# Reading a minibinder interface on dCTP deaminase

The target is dCTP deaminase, or possibly one domain of it: MILTHDRILKLIKKGKLKIEPYDESAVGPASIDLTLAGQLRVFTKKREIIDGGTDYKSVTTLIDIDPVKGFVLQPGDLAMGITVERVTLPTDIAAWINSRSSFARIGLMSHITAPFIMPGVSNKQVLEIYNAGPKPIRLMKGMKICQLVFQECRGDAKYTGVFKDQEL

The starting design is an 84-residue minibinder: SEFEEFLEFILEFLKKHFGFSDYELEIIREAIRELYSMESFRAYFKRFEKRVKSMNEGQKVVAIRQFMNALPVFLLELAEEEAN

This is the structural model for those sequences.
Amino acid sequence: MILTHDRILKLIKKGKLKIEPYDESAVGPASIDLTLAGQLRVFTKKREIIDGGTDYKSVTTLIDIDPVKGFVLQPGDLAMGITVERVTLPTDIAAWINSRSSFARIGLMSHITAPFIMPGVSNKQVLEIYNAGPKPIRLMKGMKICQLVFQECRGDAKYTGVFKDQEL
Amino acid sequence: SEFEEFLEFILEFLKKHFGFSDYELEIIREAIRELYSMESFRAYFKRFEKRVKSMNEGQKVVAIRQFMNALPVFLLELAEEEAN
Repeated sequence: MILTHDRILKLIKKGKLKIEPYDESAVGPASIDLTLAGQLRVFTKKREIIDGGTDYKSVTTLIDIDPVKGFVLQPGDLAMGITVERVTLPTDIAAWINSRSSFARIGLMSHITAPFIMPGVSNKQVLEIYNAGPKPIRLMKGMKICQLVFQECRGDAKYTGVFKDQEL
Repeated sequence: SEFEEFLEFILEFLKKHFGFSDYELEIIREAIRELYSMESFRAYFKRFEKRVKSMNEGQKVVAIRQFMNALPVFLLELAEEEAN
């Protein structure tokens, strides 16, 4: 079952679902918006061939988003961002990450892999922000970068892995 | 059923090529089953099945990734319809 506005609010009020910091105005009809934090991890310009064993930190640089100019993501470029909000899910609720419609129309993707968050996690979300559009796109600290849609799962999550705090 | 057969194909493909756990696959299965209540998703799913059957392995990876990225869009539509 996908959670609607009133169910999302009820679970937040009960402390079963936590969005920290919480902004009630971010809750839509069946979603909640998340915001982009002030740092990005961007790829270095060095031409090199990498593979699945490459440490991503060795080929990227952590940068601060300029408070006035932002960061301009060129067509075809990928940057990693992180949400301001820590999301805490109960063991019977998963969340799907969706691009907001205004960004989807200009080709900005906020996730390029599996687009959901496992039940029982408590972390900020690292985003793989990709410009699939034809024009450069400006990213700003504090922009609403993605939205969550919540799914009730049958039974409790039973898995051995716990997602630790994610970082850039 | 044709639906169940293609759904199982997608889940097996995700396990093999995307490394999803059985637990993650169950979450995805439940999502697709809920979406199948929407006529728009049923039409999309049936068209997707027809196209995938003619694809090679590399084409299937790209297509199924696009399918996975479409799921949250449909889930949002489903939830908004139920809220109205």

The binder meets the target mainly through helices 2 and 4. Helix 2 lies across target F116, M118 and P119, while helix 4 runs from target I97 and N98 toward I2 and T4. Both touch target W96.

Every structure and outcome here is a computed prediction, untested by experiment. Each candidate adds mutations to the baseline, the best design so far, and is compared with it.

## 1. A79V

Does A79V, in helix 4, leave predicted binding unchanged?

Result: No, it goes down. Valine keeps alanine's contact with target I2 and adds target A30, but binder E34 loses its hydrogen bond to the target M1 backbone, and binder A83 leaves target T4. The branched side chain may nudge its neighbours out of place.

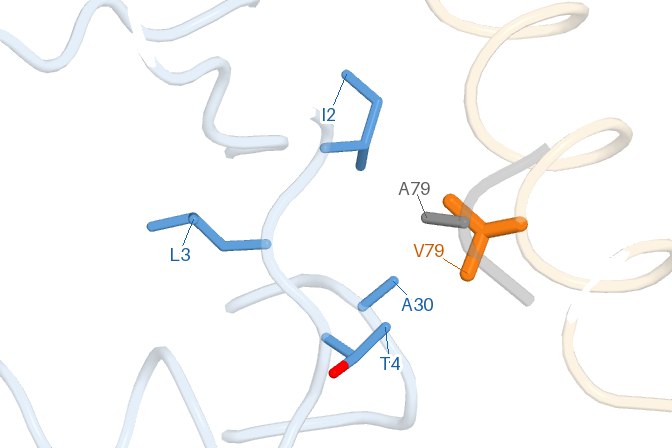
A79V beside target I2, L3, T4 and A30, with the old side chain gray, the new one orange and target residues blue. These views use one predicted model apiece and draw its polar contacts as dashes; the text follows the consensus of the predictions, so the two can differ.

## 2. P72N and L75K

Are P72N and L75K, both in helix 4, bad news for binding?

Result: Yes, the prediction is far worse, with no reliable placement of the binder. Originally, P72 rests on target W96, I97 and N98, and L75 on target I2 and W96. Polar and charged replacements probably suit this greasy surface poorly, though their effects cannot be separated here.

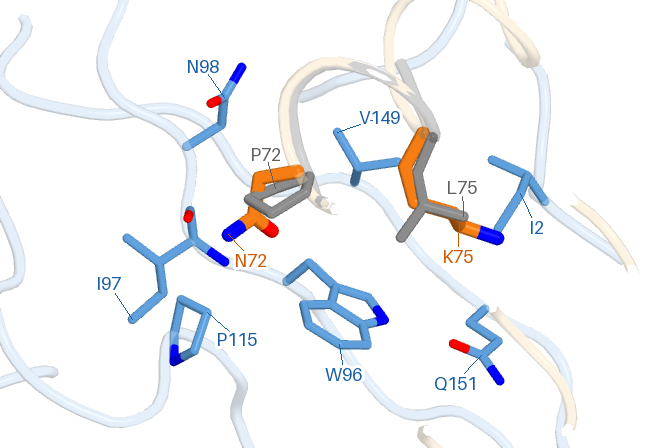
P72N and L75K laid onto the earlier pose, near target I2, W96, I97 and N98.

## 3. E82Q

Is there any binding benefit from E82Q, in helix 4?

Result: No predicted benefit, and no harm. Glutamate only grazes target I2, and glutamine grazes I2 and T4. So far out on the rim, losing the charge seems to matter little. The baseline stays.

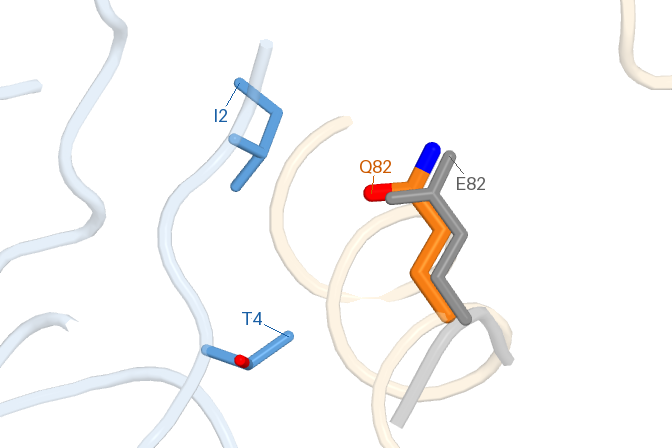
E82Q near target I2 and T4.

## 4. E30K, L75M and L76R

What would you expect E30K in helix 2, with L75M and L76R in helix 4, to do to binding?

Result: Probably nothing to its strength, but the modelled pose is different. Position 30 gives up target R154, position 75 trades target I2 and W96 for V68, and position 76 leaves target A30 and V149 to sit near the like-charged R138. A tie in another pose does not show that the original site tolerates these residues. The baseline stays.

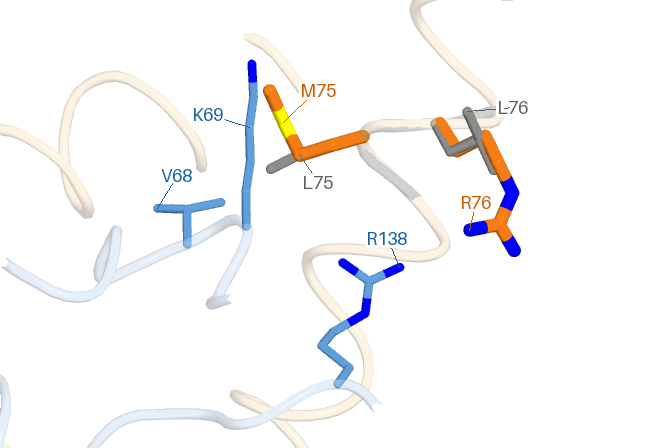
L76R and L75M near target V68, K69 and R138, with the old binder laid onto the new pose.

## 5. E24I and L75V

Suppose you can only afford candidates that improve binding. Does E24I in helix 2, with L75V in helix 4, qualify?

Result: It doesn't; predicted binding goes down. Valine keeps target I2 and W96 and adds V149, but isoleucine retains only target M118 of glutamate's two partners, losing F116. Binder F20 and I28 also lose F116, and binder E34 its bond to target M1. Loosening around F116 may be the cost, though neither mutation is isolated.

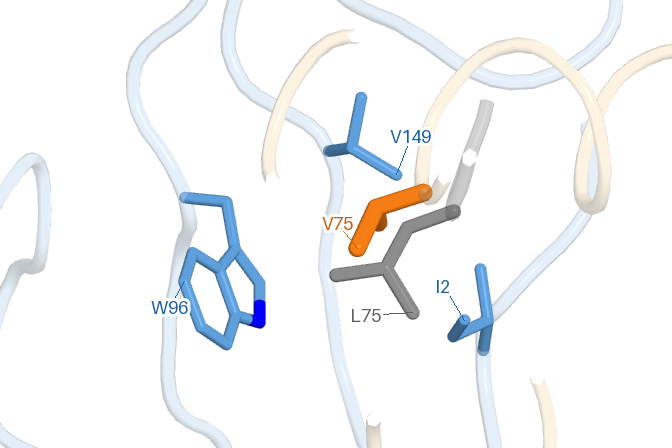
L75V against target I2, W96 and V149.

## 6. I28F, P72L and A83H

Does I28F in helix 2, with P72L and A83H in helix 4, leave predicted binding unchanged?

Result: No, it falls sharply, and the binder finds no convincing pose. In the baseline, I28 touches target W96 and F116, P72 the strand from W96 to N98, and A83 target T4. All three replacements are larger, so crowding is plausible, but none can be singled out.

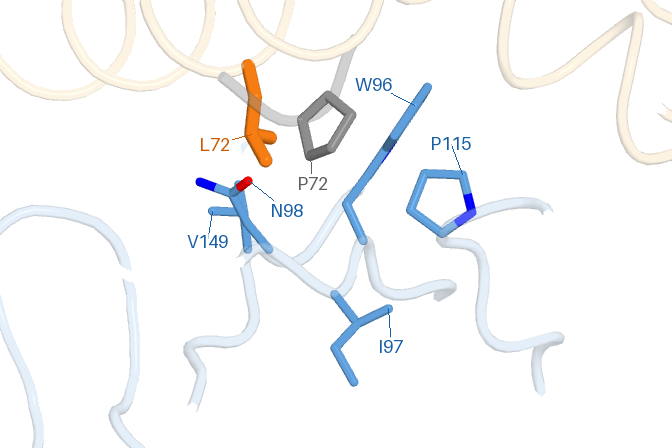
P72L beside target W96, I97, N98, P115 and V149.

## 7. N69Q

Is N69Q, in helix 4, bad news for binding?

Result: No, the prediction is good news. Asparagine only brushes the target loop holding M109, H111, T113 and P115. Glutamine settles against M109 and H111 and hydrogen-bonds to the I112 backbone. One extra carbon apparently brings the same amide within reach. N69Q joins the baseline.

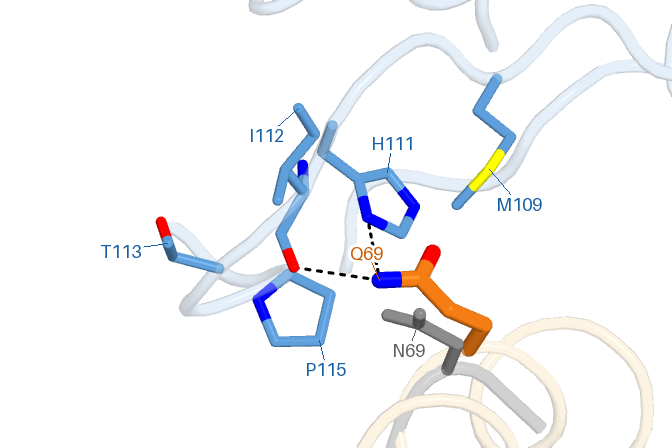
N69Q beside target M109, H111, I112, T113 and P115.

## 8. L76F

Is there any binding benefit from L76F, in helix 4?

Result: Neither benefit nor harm is predicted. Leucine touches target A30 and V149, while phenylalanine keeps V149 and exchanges A30 for S31 and Q147. There seems to be room for a ring but no reward for it, so leucine stays.

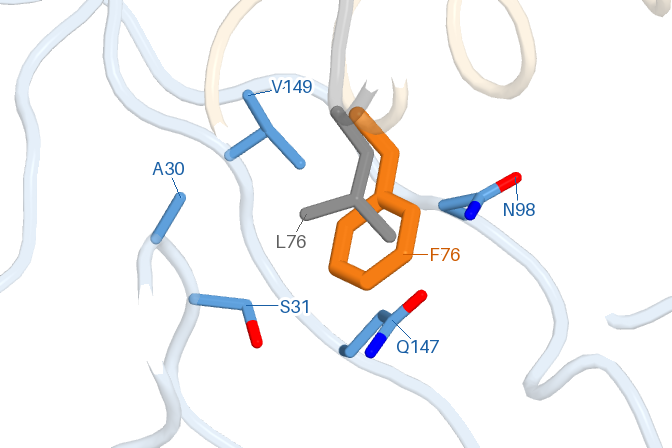
L76F among target A30, S31, N98, Q147 and V149.

## 9. I28M and A79V

What would you expect I28M in helix 2, with A79V in helix 4, to do to binding?

Result: Probably weaken it. Position 28 switches from target F116 to W96, and valine again adds target A30 to I2. Binder M68 loses target W96, binder A83 loses target T4, and binder Q69 loses its bond to target I112. A79V was already unfavourable alone, so methionine's share is unclear.

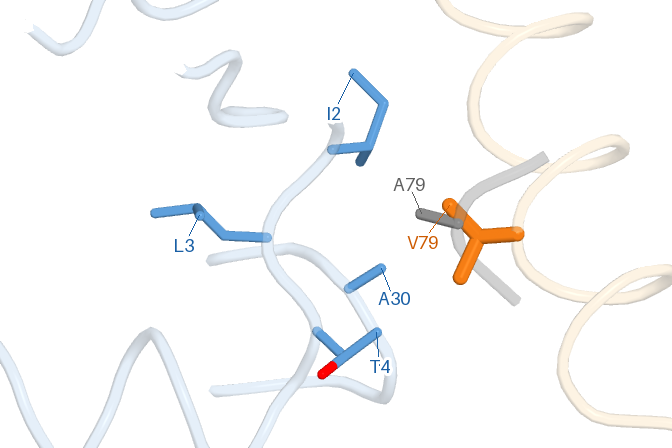
A79V beside target I2, L3, T4 and A30.

## 10. A79W

On a budget reserved for improvements, does A79W, in helix 4, qualify?

Result: It doesn't; predicted binding drops steeply, and no dependable pose remains. Alanine tucks against target I2, where a tryptophan ring probably cannot fit. Together with the valine result, this suggests a tight space.

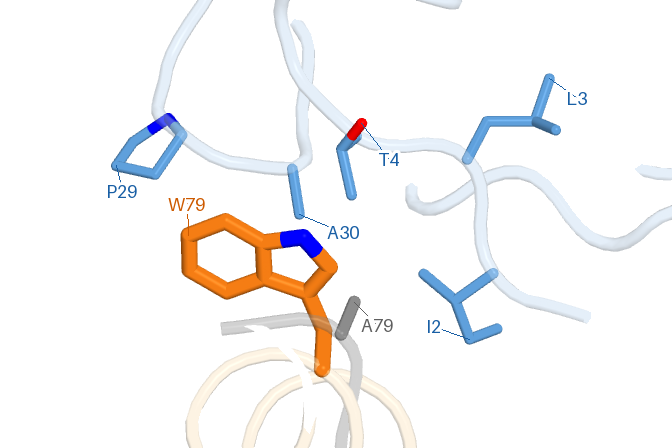
A79W near target I2, L3, T4, P29 and A30.

## 11. P72N

Does P72N alone, in helix 4, leave predicted binding unchanged?

Result: No, it goes down. Proline's packing on target W96, I97 and N98 gives way to hydrogen bonds with target H111 and the I97 backbone. Binder Y23 and I27 gain target Y159 and C153 respectively, while binder L76 loses target A30. The new bonds apparently cannot replace the fit of a compact nonpolar ring, perhaps because an amide must shed water to form them.

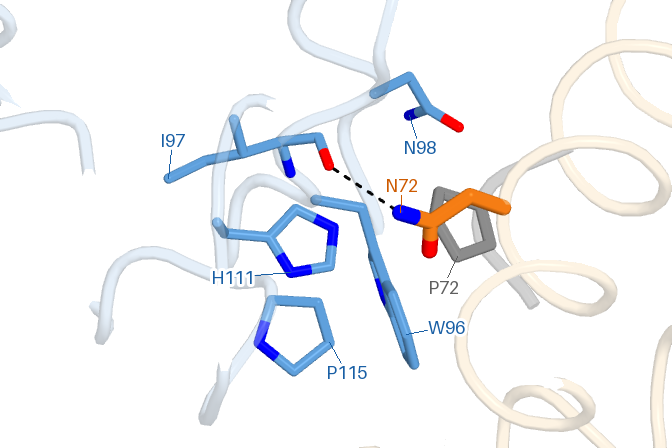
P72N beside target W96, I97, N98, H111 and P115.

## 12. F20M, L75S and E80D

Is F20M, in the loop before helix 2, bad news for binding when combined with L75S and E80D in helix 4?

Result: Yes, the prediction is much worse, and the binder's position becomes uncertain. In the baseline, F20 covers target A114 and F116, L75 covers target I2 and W96, and E80 skims target P29 and A30. Lost nonpolar packing is a likely cause, but the blame cannot be divided.

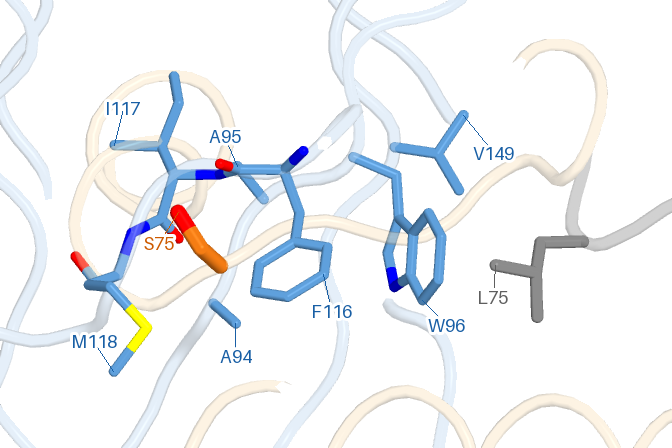
L75S laid onto the earlier pose, near target A94, W96, F116 and V149.

## 13. I27Q

Is there any binding benefit from I27Q, in helix 2?

Result: None; it is a large predicted liability. Isoleucine nests among target A94, F116, M118 and P119, with its backbone bonded to target Q151. With glutamine the pose shifts, and this position touches target P67 instead. Binder I28, A31 and P72 lose target F116, W96 and I97 respectively. The oily pocket appears to reject a polar amide.

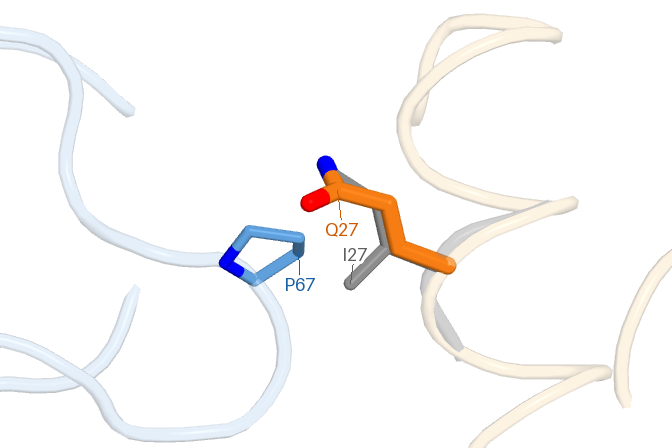
I27Q near target P67, with the old binder laid onto the new pose.

## 14. I28V and L76F

What would you expect I28V in helix 2, with L76F in helix 4, to do to binding?

Result: Probably nothing. Valine preserves the contact with target F116, and phenylalanine again reaches target S31, Q147 and V149. Binder I27 gains target W96, and the binder V73 backbone bonds to target N98. Since L76F alone was neutral, the smaller residue at 28 seems tolerated. The baseline stays.

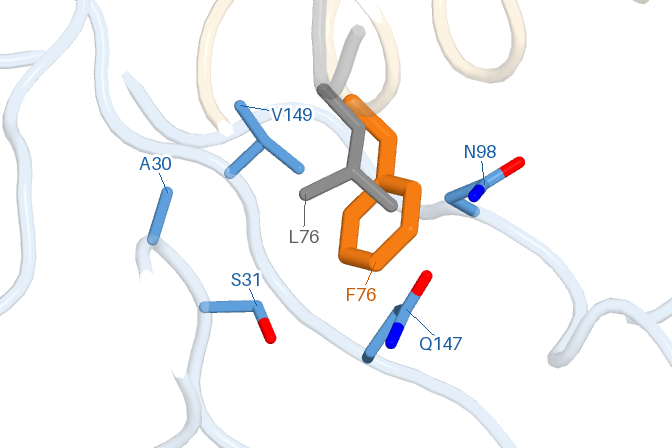
L76F among target A30, S31, N98, Q147 and V149.

## 15. A79V and A83L

If only improvements earn a place, does A79V with A83L, both in helix 4, qualify?

Result: It doesn't; predicted binding goes down. Valine once more touches target I2 and A30, while leucine trades alanine's firm contact with target T4 for glancing ones with T4 and P29. Binder I27 gains target C153, but binder P72 loses target I97. Every candidate carrying A79V has fallen behind, so leucine need not be the cause.

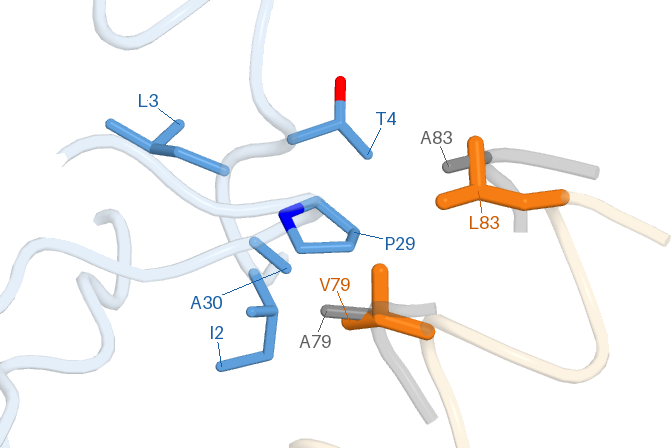
A79V and A83L near target I2, L3, T4, P29 and A30.

## 16. V73S and E82R

Do V73S and E82R, both in helix 4, leave predicted binding unchanged?

Result: No, it goes up. Valine hardly touched target N98, whereas serine's backbone hydrogen-bonds to it. Arginine skims target M1 and T4 as well as glutamate's partner I2. Binder I27 gains target C153, and binder E34 packs against target M1 and bonds to the I2 backbone. The N98 bond also appeared in candidate 14 without a gain, so it is an incomplete explanation. Both mutations join the baseline, with neither credited alone.

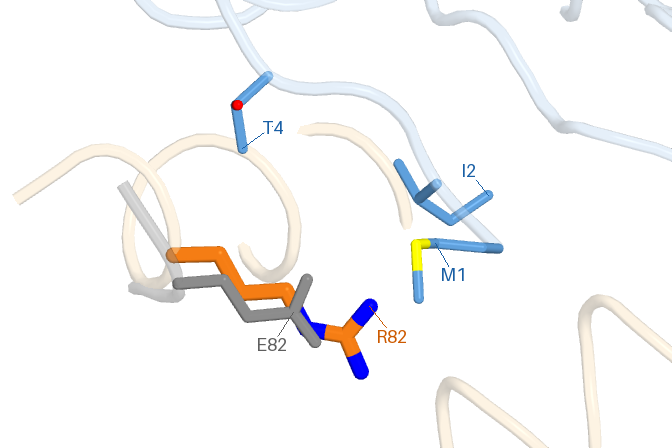
E82R near target M1, I2 and T4.

## 17. I27L

Is I27L, in helix 2, bad news for binding?

Result: Yes, predicted binding weakens. Leucine keeps target A94, M118 and C153 and the backbone bond to Q151, but loses F116. Binder E30 also loses its packing on target R154. The two side chains are equally large and similarly greasy, so the pocket seems sensitive to shape too.

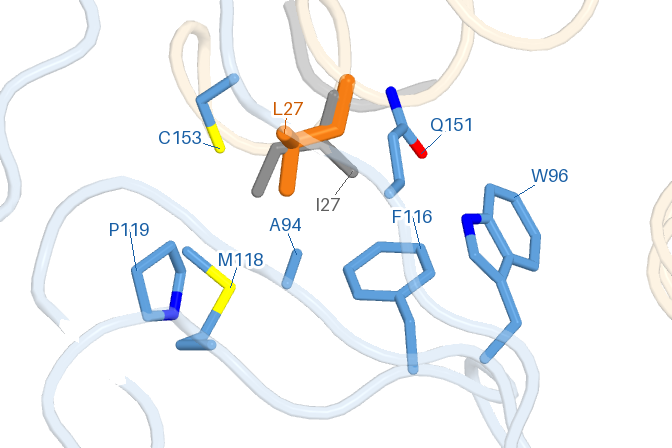
I27L among target A94, F116, M118, Q151 and C153.

## 18. Y23R, R33E and G58S

Is there any binding benefit from Y23R and R33E in helix 2, with G58S in helix 4?

Result: Yes, a predicted benefit. R23 keeps tyrosine's contacts with target M118 and A157, gives up P119 and Y159, and hydrogen-bonds to the backbone of target R154 and G155. Position 33, previously without a steady partner, forms a salt bridge with target R154, and binder E30 gains a bond to that residue's backbone. Position 58 has no lasting target contact either way. The polar network plausibly explains the gain, though no mutation is isolated. All three are kept.

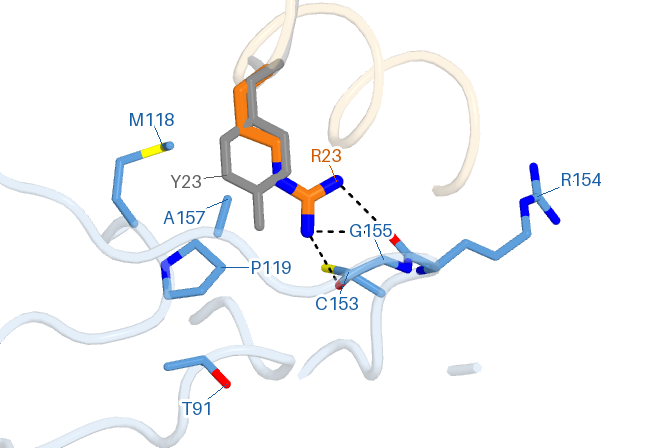
Y23R beside target M118, R154, G155 and A157.

## What this target wants from a binder

The best design carries Y23R, R33E, G58S, N69Q, V73S and E82R, and is predicted to bind far better than the start: SEFEEFLEFILEFLKKHFGFSDRELEIIREAIEELYSMESFRAYFKRFEKRVKSMNESQKVVAIRQFMQALPSFLLELAEERAN

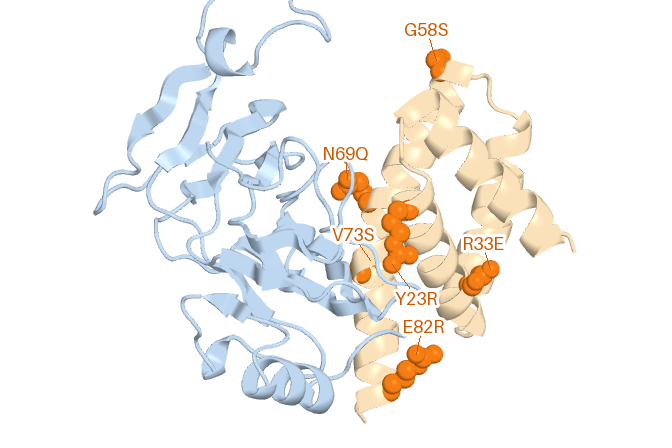
The whole final complex, with the target pale blue, the binder pale orange and side chains that differ from the start as orange spheres.

The predictions favor a closely fitted nonpolar core. Binder position 27 prefers isoleucine in the pocket lined by target A94, F116 and M118. Position 72 prefers proline against target W96, which binder A31, M68, L71 and L75 also cover. Leucine looks safest at 75, although it was never changed alone. Position 79 prefers little alanine beside target I2. There is more freedom at 28, with isoleucine or valine, and at 76, with leucine or phenylalanine.

Around that core, the predictions favor polar groups that reach a partner. Glutamine at binder position 69 bonds to the target backbone from H111 to T113, and is the only gain traced to a single mutation. Binder R23 bonds to the backbone of target R154 and G155, binder E30 and E33 pair with the charge of R154, and binder E34 holds the target's N-terminal backbone. S73 and R82 are supported only as a pair.

The predictions argue against polar amides at 27 and 72, leucine at 27 and added bulk at 79. They also caution against stripping nonpolar cover from target W96 and F116, or trusting a new contact without checking what its neighbours lose.